# Substitutions in an antibody Fv designed against a Streptomyces MmcQ/YjbR protein

The target is an MmcQ/YjbR family DNA-binding protein from Streptomyces.

Target sequence: MSASGDRLQDTARRAALALPDVSHGYPFTPGLDVYKVAGKVFLIVTDDPDEQIITVKCEPEHARAHVRGYASITPGRYLDKRHWISLGPGPGITERLITDAVEDSYDLVAERLPRPAPRVRRARRRRVVPEPPADPRRLRQGQ

Starting Fv, with heavy (H:) and light (L:) chains each numbered sequentially: VH: EVQLVESGGGLVQPGGSLRLSCAASGFTFSDYWMSWVRQAPGKGLEWVSVITLSGSAYYADSVKGRFTISRHNSKNTLYLQMNSLRAEDTAVYYCARDIFTFGVWGQGTTVTVSS VL: DIVMTQSPSFLSASVGDRVTITCRASQGVDDDFFAWYQQKPGKAPKLLIYAADILESGVPSRFSGSGSGTEFTLTISSLQPEDFATYYCQQAYGFPSLTFGQGTKLEIK

Structure prediction before any mutation:
């Protein structure tokens, strides 16, 4: 358990709870705090001191870019590896990146609702995957 | 090549015990939650148990208290200790990778609980 | 528990036919937690479709999935000889109540 892992997960929780119509709880296991909009999952916070990650939905091309660009981002731990990524604490994992990842996931899930939902984001489409830092540790690190 | 291979099935009397093993290869075993899924003869599929990366375990109600899932990460091996076996535990037991969607399955090992 | 009920339980069809199998959940299911499997006798299940509508790698494009909430469908657009098998739907939304449908056996007519 680390302070940077705690900050990552707290940031993700705050970002999720700031969004409209969000509920959360532990519907699967005690170790997975699951955030939903209209019954659809958009964020999983792993409550495991040995695995302080978050998991979010991501467009496949953006998912591949994140995994390629950040040592602490891996294909989704729990769901399909193409549309989900897991973020752990590490180089380049800023509060802005975490917040953007959570909000983008929410937007993806909200776009699949049965009727048009009001747009709740104004600038989210500017979250093109940032050019990753030049980090030789882009190889997978143990999580 | 990603592969899961189960072993340890057999014939056992009610009240007996068996330990199943699942050998994993072709992927980083320690990065995945691992599950057991079973199928009784002529019946559908039933999820049995999952183990997390840190070794925490979760069970279907039908086996809770009798079965224990475990893993040995350095040996790339998943285990299922089955105690107090009942006739309704008769099934093919599969190990499967992950918890929500099972893309990788073993071939299965057969457990028969009969007098 | 979320009960998954498949319809029909048995289906007889000819090569070339369009086949549709329905899975109904007793309560709403997030489609990201819904999958379809194919199983041939003596073999492990094989994942066909995950997240309700996404084909698993290597699965032929004649397979497709659709649906959300309480009703999901698997469609085979032009049945091939190798498609005669048993098909299962599965949900993981209600974990630890992870459940499969009872199965649909697809037979040669």
């Amino acid at each position: 358990m680390s302070a940077s892992g705690d900050r990552l997960q707290d940031t993700a929780r705050r970002a999720a709870l700031a969004l409209p119509d969000v509920s959360h709880g532990y519907p699967f296991t005690p170790g997975l705090d699951v955030y939903k909009v209209a019954g659809k999952v958009f964020l999983i916070v792993t409550d495991d001191p040995d695995e302080q990650i978050i998991t979010v939905k991501c467009e496949p091309e953006h998912a591949r870019a994140h995994v390629r660009g950040y040592a602490s981002i891996t294909p989704g731990r729990y769901l399909d590896k193409r549309h989900w990524i897991s973020l752990g604490p590490g180089p380049g994992i800023t509060e802005r990146l975490i917040t953007d990842a959570v909000e983008d996931s929410y937007d993806l899930v909200a776009e699949r609702l049965p009727r048009p939902a009001p747009r709740v984001r104004r600038a989210r489409r500017r979250r093109v995957v940032p050019e990753p830092p030049a980090d030789p540790r882009r190889l997978r690190q143990g999580q | 090549e990603v592969q899961l291979v189960e072993s340890g099935g057999g014939l056992v009397q009610p009240g007996g015990s068996l330990r199943l093993s699942c050998a994993a290869s072709g992927f980083t075993f320690s990065d995945y939650w691992m599950s057991w899924v079973r199928q009784a003869p002529g019946k559908g599929l039933e999820w049995v148990s999952v183990i997390t990366l840190s070794g925490s375990a979760y069970y279907a109600d039908s086996v809770k208290g009798r079965f224990t899932i475990s893993r040995h990460n350095s040996k790339n091996t998943l285990y299922l200790q089955m105690n107090s076996l009942r006739a309704e535990d008769t099934a093919v037991y599969y190990c499967a990778r992950d918890i929500f969607t099972f893309g990788v399955w073993g071939q299965g090992t057969t457990v028969t609980v009969s007098s | 528990d979320i009960v998954m009920t498949q319809s029909p339980s048995f289906l007889s069809a000819s090569v070339g036919d369009r086949v549709t199998i329905t899975c109904r959940a007793s309560q709403g299911v997030d489609d990201d937690f819904f999958a379809w499997y194919q199983q041939k006798p003596g073999k492990a299940p094989k994942l066909l479709i995950y997240a309700a509508d996404i084909l698993e790698s290597g699965v032929p494009s004649r397979f497709s999935g659709s649906g959300s909430g309480t009703e999901f469908t698997l469609t085979i657009s032009s049945l091939q000889p190798e498609d005669f098998a048993t098909y299962y739907c599965q949900q993981a939304y209600g974990f630890p109540s992870l459940t499969f449908g009872q199965g649909t056996k697809l037979e040669i007519k």

All structures and effects on binding described here are computed predictions, and none comes from an experiment.

## Heavy-chain loops beside target E51 and R77

The first variant carries D to E at position H:31 and L to I at position H:53, and its predicted binding stays about level. In CDR-H1, either acid only grazes target R77. In CDR-H2, H:L53 rests against target E51 and R77, whereas isoleucine reaches only E51, suggesting that its packing with R77 matters little. The starting design remains the parent sequence, the best so far and the basis for the next variant.

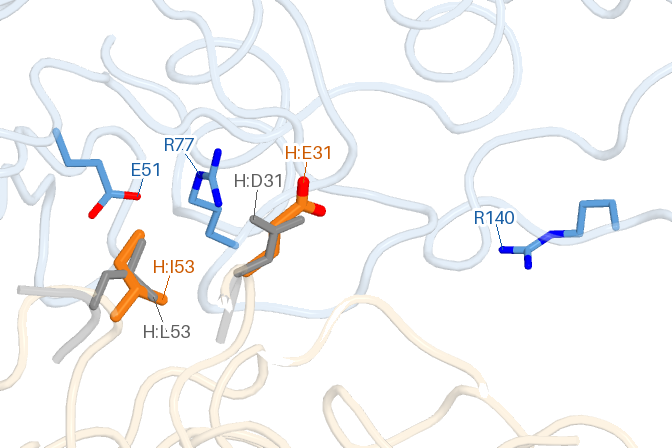
L to I at H:53 and D to E at H:31 near target E51 and R77, with old side chains gray, new ones orange and target residues blue. Only one of the repeated predictions is pictured each time, with dashes for its possible hydrogen bonds; the text counts only contacts that most of the models share.

## CDR-L1 and the aromatic contacts

The next variant combines D to W at position L:30 with F to Y at position L:33. Set against the parent sequence, it is predicted to bind far more weakly. In CDR-L1, L:D30 lies against target K40 and hydrogen-bonds to the backbone of target V41, while L:F33 covers target V41 and L79. The variant cannot be placed reliably, so its contacts are unknown. A bulky indole at a polar site and a hydroxyl on a nonpolar patch are both plausible liabilities.

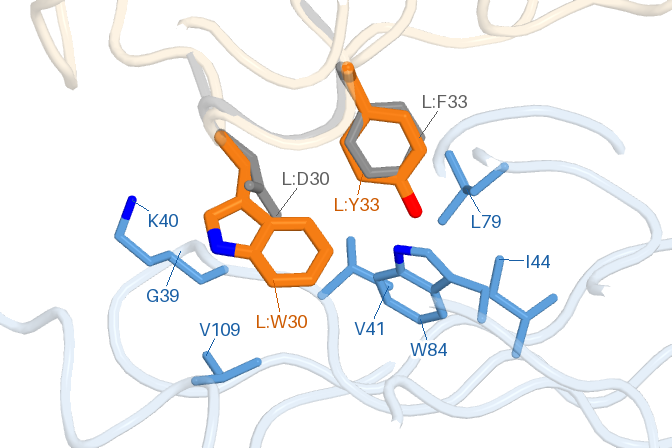
D to W at L:30 and F to Y at L:33, overlaid on the parent pose near target K40, V41 and L79.

A variant pairing F to Y at position L:33 with F to L at position L:95 is expected to lose affinity. The L:F95 ring in CDR-L3 sits against target F28 and T29, and leucine would offer them less flat surface. With no dependable pose, however, the loss cannot be assigned to either substitution.

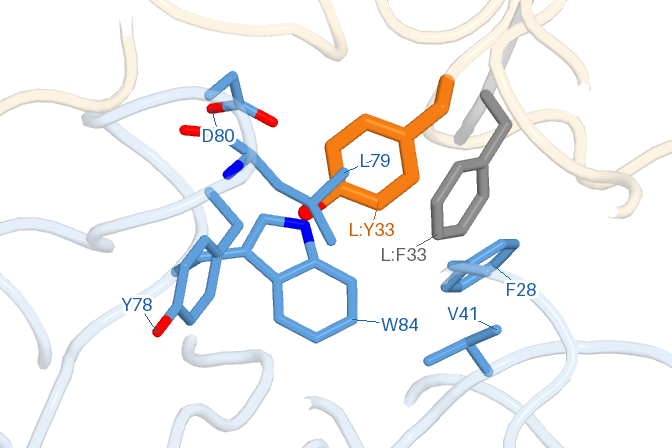
F to Y at L:33, overlaid on the parent pose near target F28, V41 and L79.

The binder is next changed by T to G at position H:101 and Y to N at position L:93. What follows is an impairment of modelled binding. H:T101 in CDR-H3 has no lasting target contact, but L:Y93 in CDR-L3 leans on target K36 and hydrogen-bonds to both K36 and the backbone of target G39. Asparagine may be too short for this role, and glycine may loosen CDR-H3, although the variant's placement is too uncertain to tell.

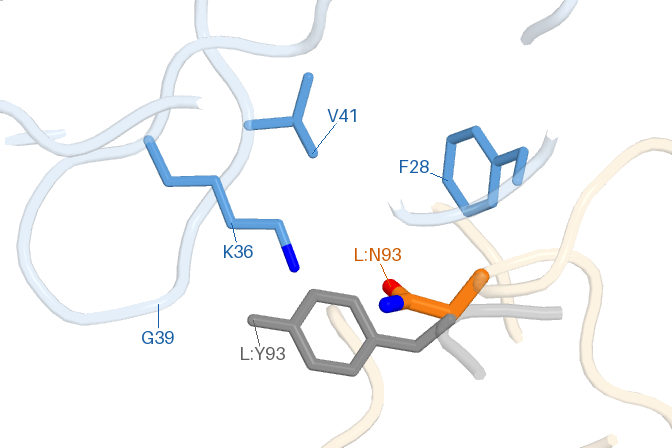
Y to N at L:93, with target F28, K36, G39 and V41.

Given W to Q at position H:33 and F to K at position L:33, predicted binding drops sharply. H:W33 in CDR-H1 lies against target L32 and Y78, so both substitutions replace a ring on a hydrophobic surface with a flexible polar chain. No trustworthy pose emerges, and lost nonpolar packing is a likely cause.

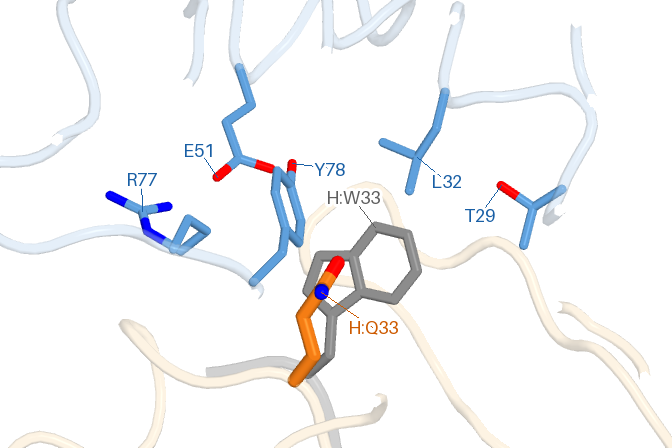
W to Q at H:33, overlaid on the parent pose near target T29, L32 and Y78.

With D to N at position L:32 and I to L at position L:54, the variant is computed to bind more weakly than the parent sequence. L:D32 forms a salt bridge with target K57 and rests on target W84, whereas L:I54 in CDR-L2 merely brushes target R82 and H83. Asparagine keeps the shape of aspartate but removes its charge, which points to the salt bridge. The accompanying substitution and an unsettled pose leave this an inference.

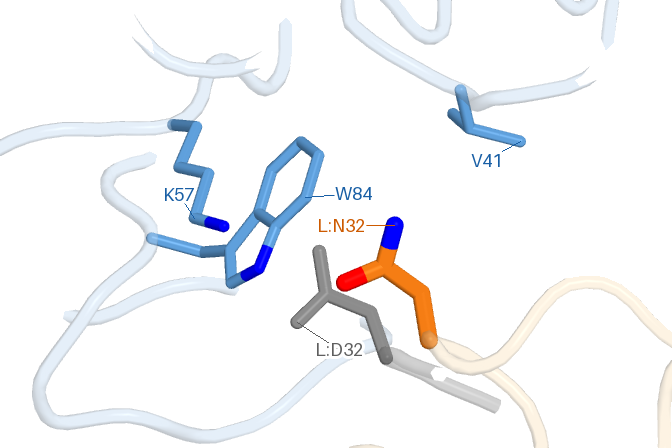
D to N at L:32, with target V41, K57 and W84.

The variant with T to V at position H:52 and F to Y at position L:33 is expected to suffer a large loss of affinity. H:T52 in CDR-H2 only skims target D48, and valine removes its hydroxyl. The new contacts cannot be established. Tyrosine at L:33 now accompanies a loss with three different partners, which casts suspicion on it without isolating its effect.

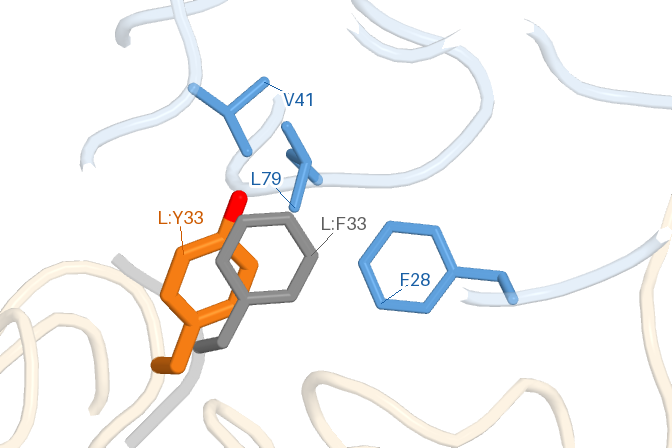
F to Y at L:33, with target F28, V41 and L79.

The binder is then changed solely by F to G at position L:33, and the predicted result is a severe impairment of binding. Here the position itself is responsible. Although the complex is not modelled reliably, glycine has no side chain to cover target V41 and L79, and it may also make CDR-L1 more mobile. The starting design is still the parent sequence.

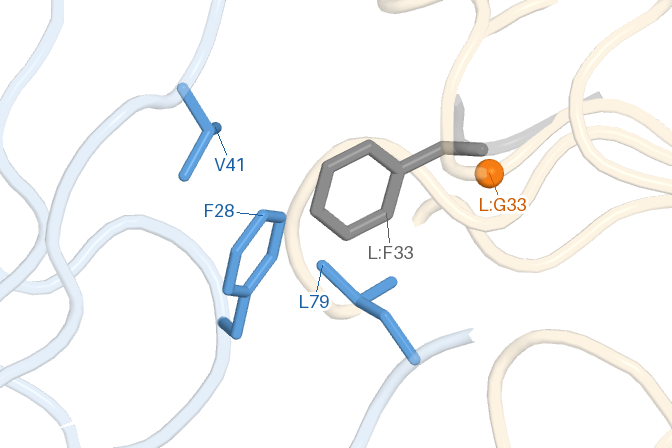
F to G at L:33, overlaid on the parent pose near target F28, V41 and L79.

## The light chain near target D80 and R82

Given L to Q at position L:55 and L to I at position L:98, predicted binding rises. L:L55 in CDR-L2 makes only glancing contact with target R82, and glutamine makes no consistent contact at this stage. Neither residue at L:98, in CDR-L3, engages the target steadily. The contacts do not explain the gain. Both substitutions pass into the parent sequence.

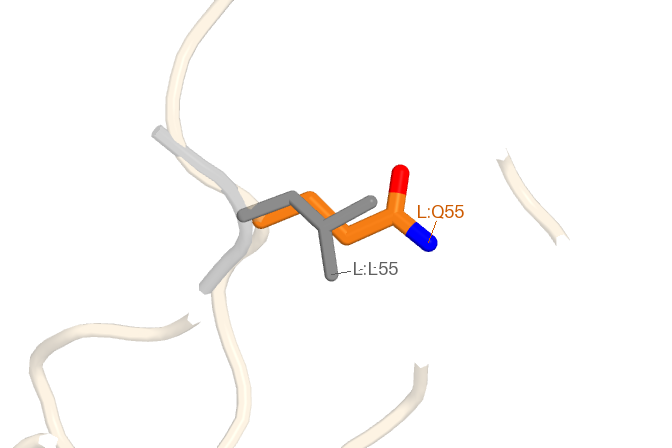
L to Q at L:55, with no target residue near enough to be drawn.

Compared with this new parent sequence, the variant with Y to N at position L:50 is predicted to bind far more tightly. The framework tyrosine presses against target D80, whereas asparagine hydrogen-bonds to it, a pairing well suited to an acidic residue. Contacts also appear elsewhere: H:D98 forms a salt bridge with target K81, L:I54 settles against target D80, and L:Q55 makes a backbone hydrogen bond to target R82. The smaller side chain plausibly lets this target loop sit closer to both chains. The substitution is carried forward.

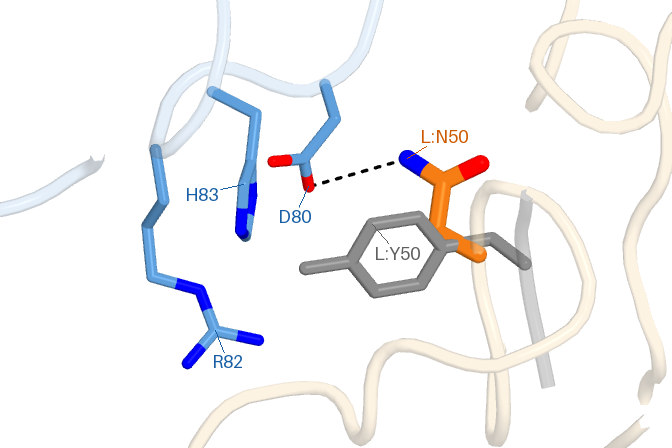
Y to N at L:50, with target D80, R82 and H83.

## CDR-H3 and CDR-L1 at target L79 and K57

The variant with F to M at position H:100 and D to G at position L:32 is expected to lose a great deal of affinity. In the parent sequence, H:F100 nestles among target F28, Y78 and L79. Methionine is hydrophobic but lacks a rigid aromatic face, and glycine at L:32 cannot pair with target K57. Either loss could matter, and the uncertain pose does not separate them. Neither substitution is kept.

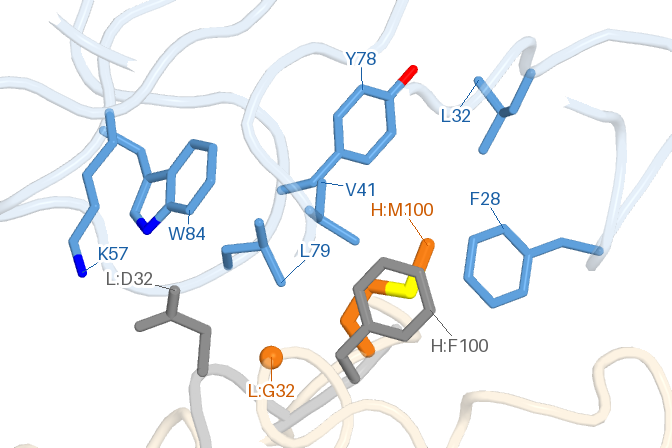
F to M at H:100 and D to G at L:32, with target F28, K57, Y78, L79 and W84.

## CDR-H2 near target D48

The binder is changed by T to N at position H:52 and L to P at position H:53. What follows is an enhancement of computed binding. Neither residue at H:52 holds a steady contact, and proline trades leucine's packing against target E51 and R77 for a light touch on E51. Meanwhile H:S54 regains the hydrogen bond to target D48 that it makes in the starting design. The pair may favor a better loop shape, and both join the parent sequence.

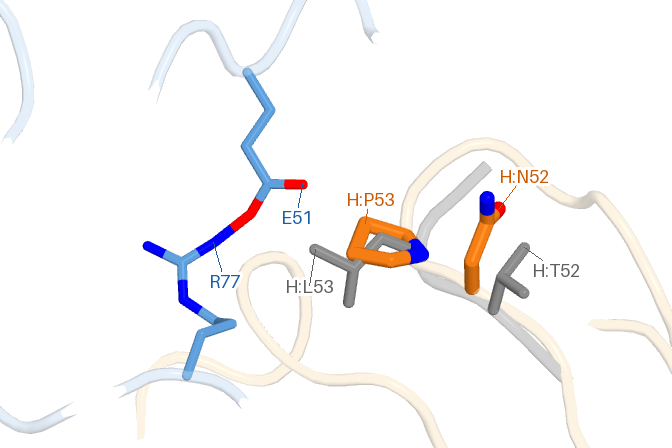
L to P at H:53 and T to N at H:52, with target E51 and R77.

Given S to A at position H:54, predicted binding stays roughly level. Alanine lacks the hydroxyl that bonds to target D48 and retains only marginal contact. That bond therefore seems dispensable and is unlikely to explain the preceding gain on its own. The parent sequence keeps serine.

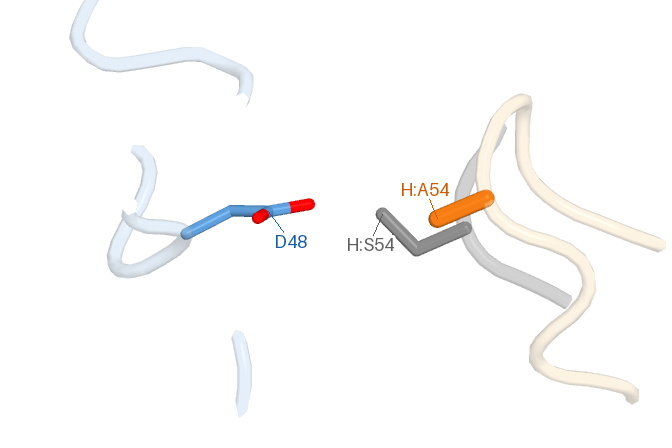
S to A at H:54, with target D48.

## Light-chain rings around target F28

With F to W at position L:33 and F to M at position L:95, the variant is modelled to bind far more weakly than the parent sequence. Tryptophan retains the contacts with target F28, V41 and L79 and adds target I44, while methionine still meets target F28 and T29. H:F100 gains packing with target L32, but L:N50 loses its hydrogen bond to target D80. The larger ring may shift the light chain, although methionine could also contribute. Broader packing does not ensure better predicted binding, and the variant is set aside.

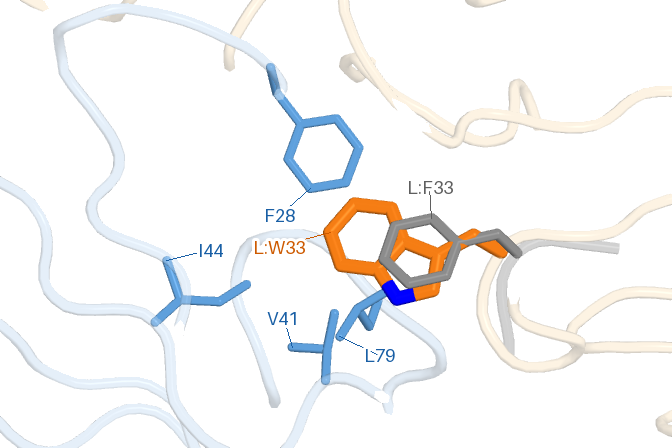
F to W at L:33, with target F28, V41, I44 and L79.

## The interface as a whole

The best design carries T to N at H:52, L to P at H:53, Y to N at L:50, L to Q at L:55 and L to I at L:98. It is predicted to bind far better than the starting design, with a confidently modelled interface.

Final sequence: VH: EVQLVESGGGLVQPGGSLRLSCAASGFTFSDYWMSWVRQAPGKGLEWVSVINPSGSAYYADSVKGRFTISRHNSKNTLYLQMNSLRAEDTAVYYCARDIFTFGVWGQGTTVTVSS VL: DIVMTQSPSFLSASVGDRVTITCRASQGVDDDFFAWYQQKPGKAPKLLINAADIQESGVPSRFSGSGSGTEFTLTISSLQPEDFATYYCQQAYGFPSITFGQGTKLEIK

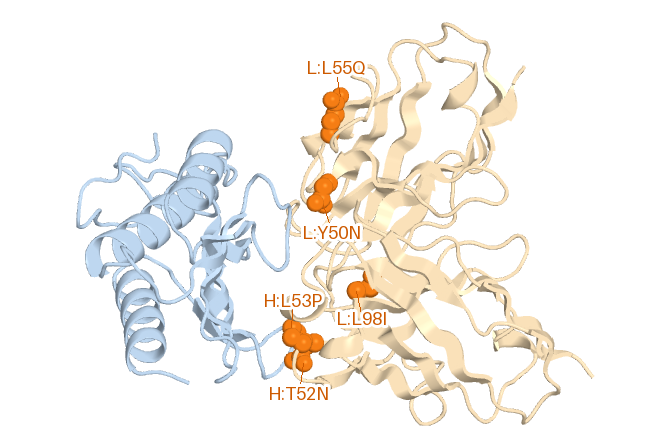
The final complex, with the target pale blue, the binder pale orange and side chains that differ from the start as orange spheres.

The predictions favor aromatic side chains over the target's hydrophobic surface of F28, L32, V41, Y78 and L79. The evidence is clearest for L:F33, while H:W33, H:F100 and L:F95 are supported only by paired substitutions. Around these rings, the favored design matches the target's basic residues: L:D32 pairs with target K57, L:D31 with target K40 and R112, and L:D53 with R112. L:D30 and L:Y93 add hydrogen bonds to the target backbone.

At L:50, the predictions prefer a compact amide to tyrosine, which allows a hydrogen bond to target D80 and further contacts along that loop. CDR-H2 is more tolerant, and does best among the variants tried with H:N52 and H:P53 together. The predictions argue against shrinking L:F33 to glycine and, less directly, against enlarging it or making it polar, stripping the other central rings, or removing the charge of L:D32.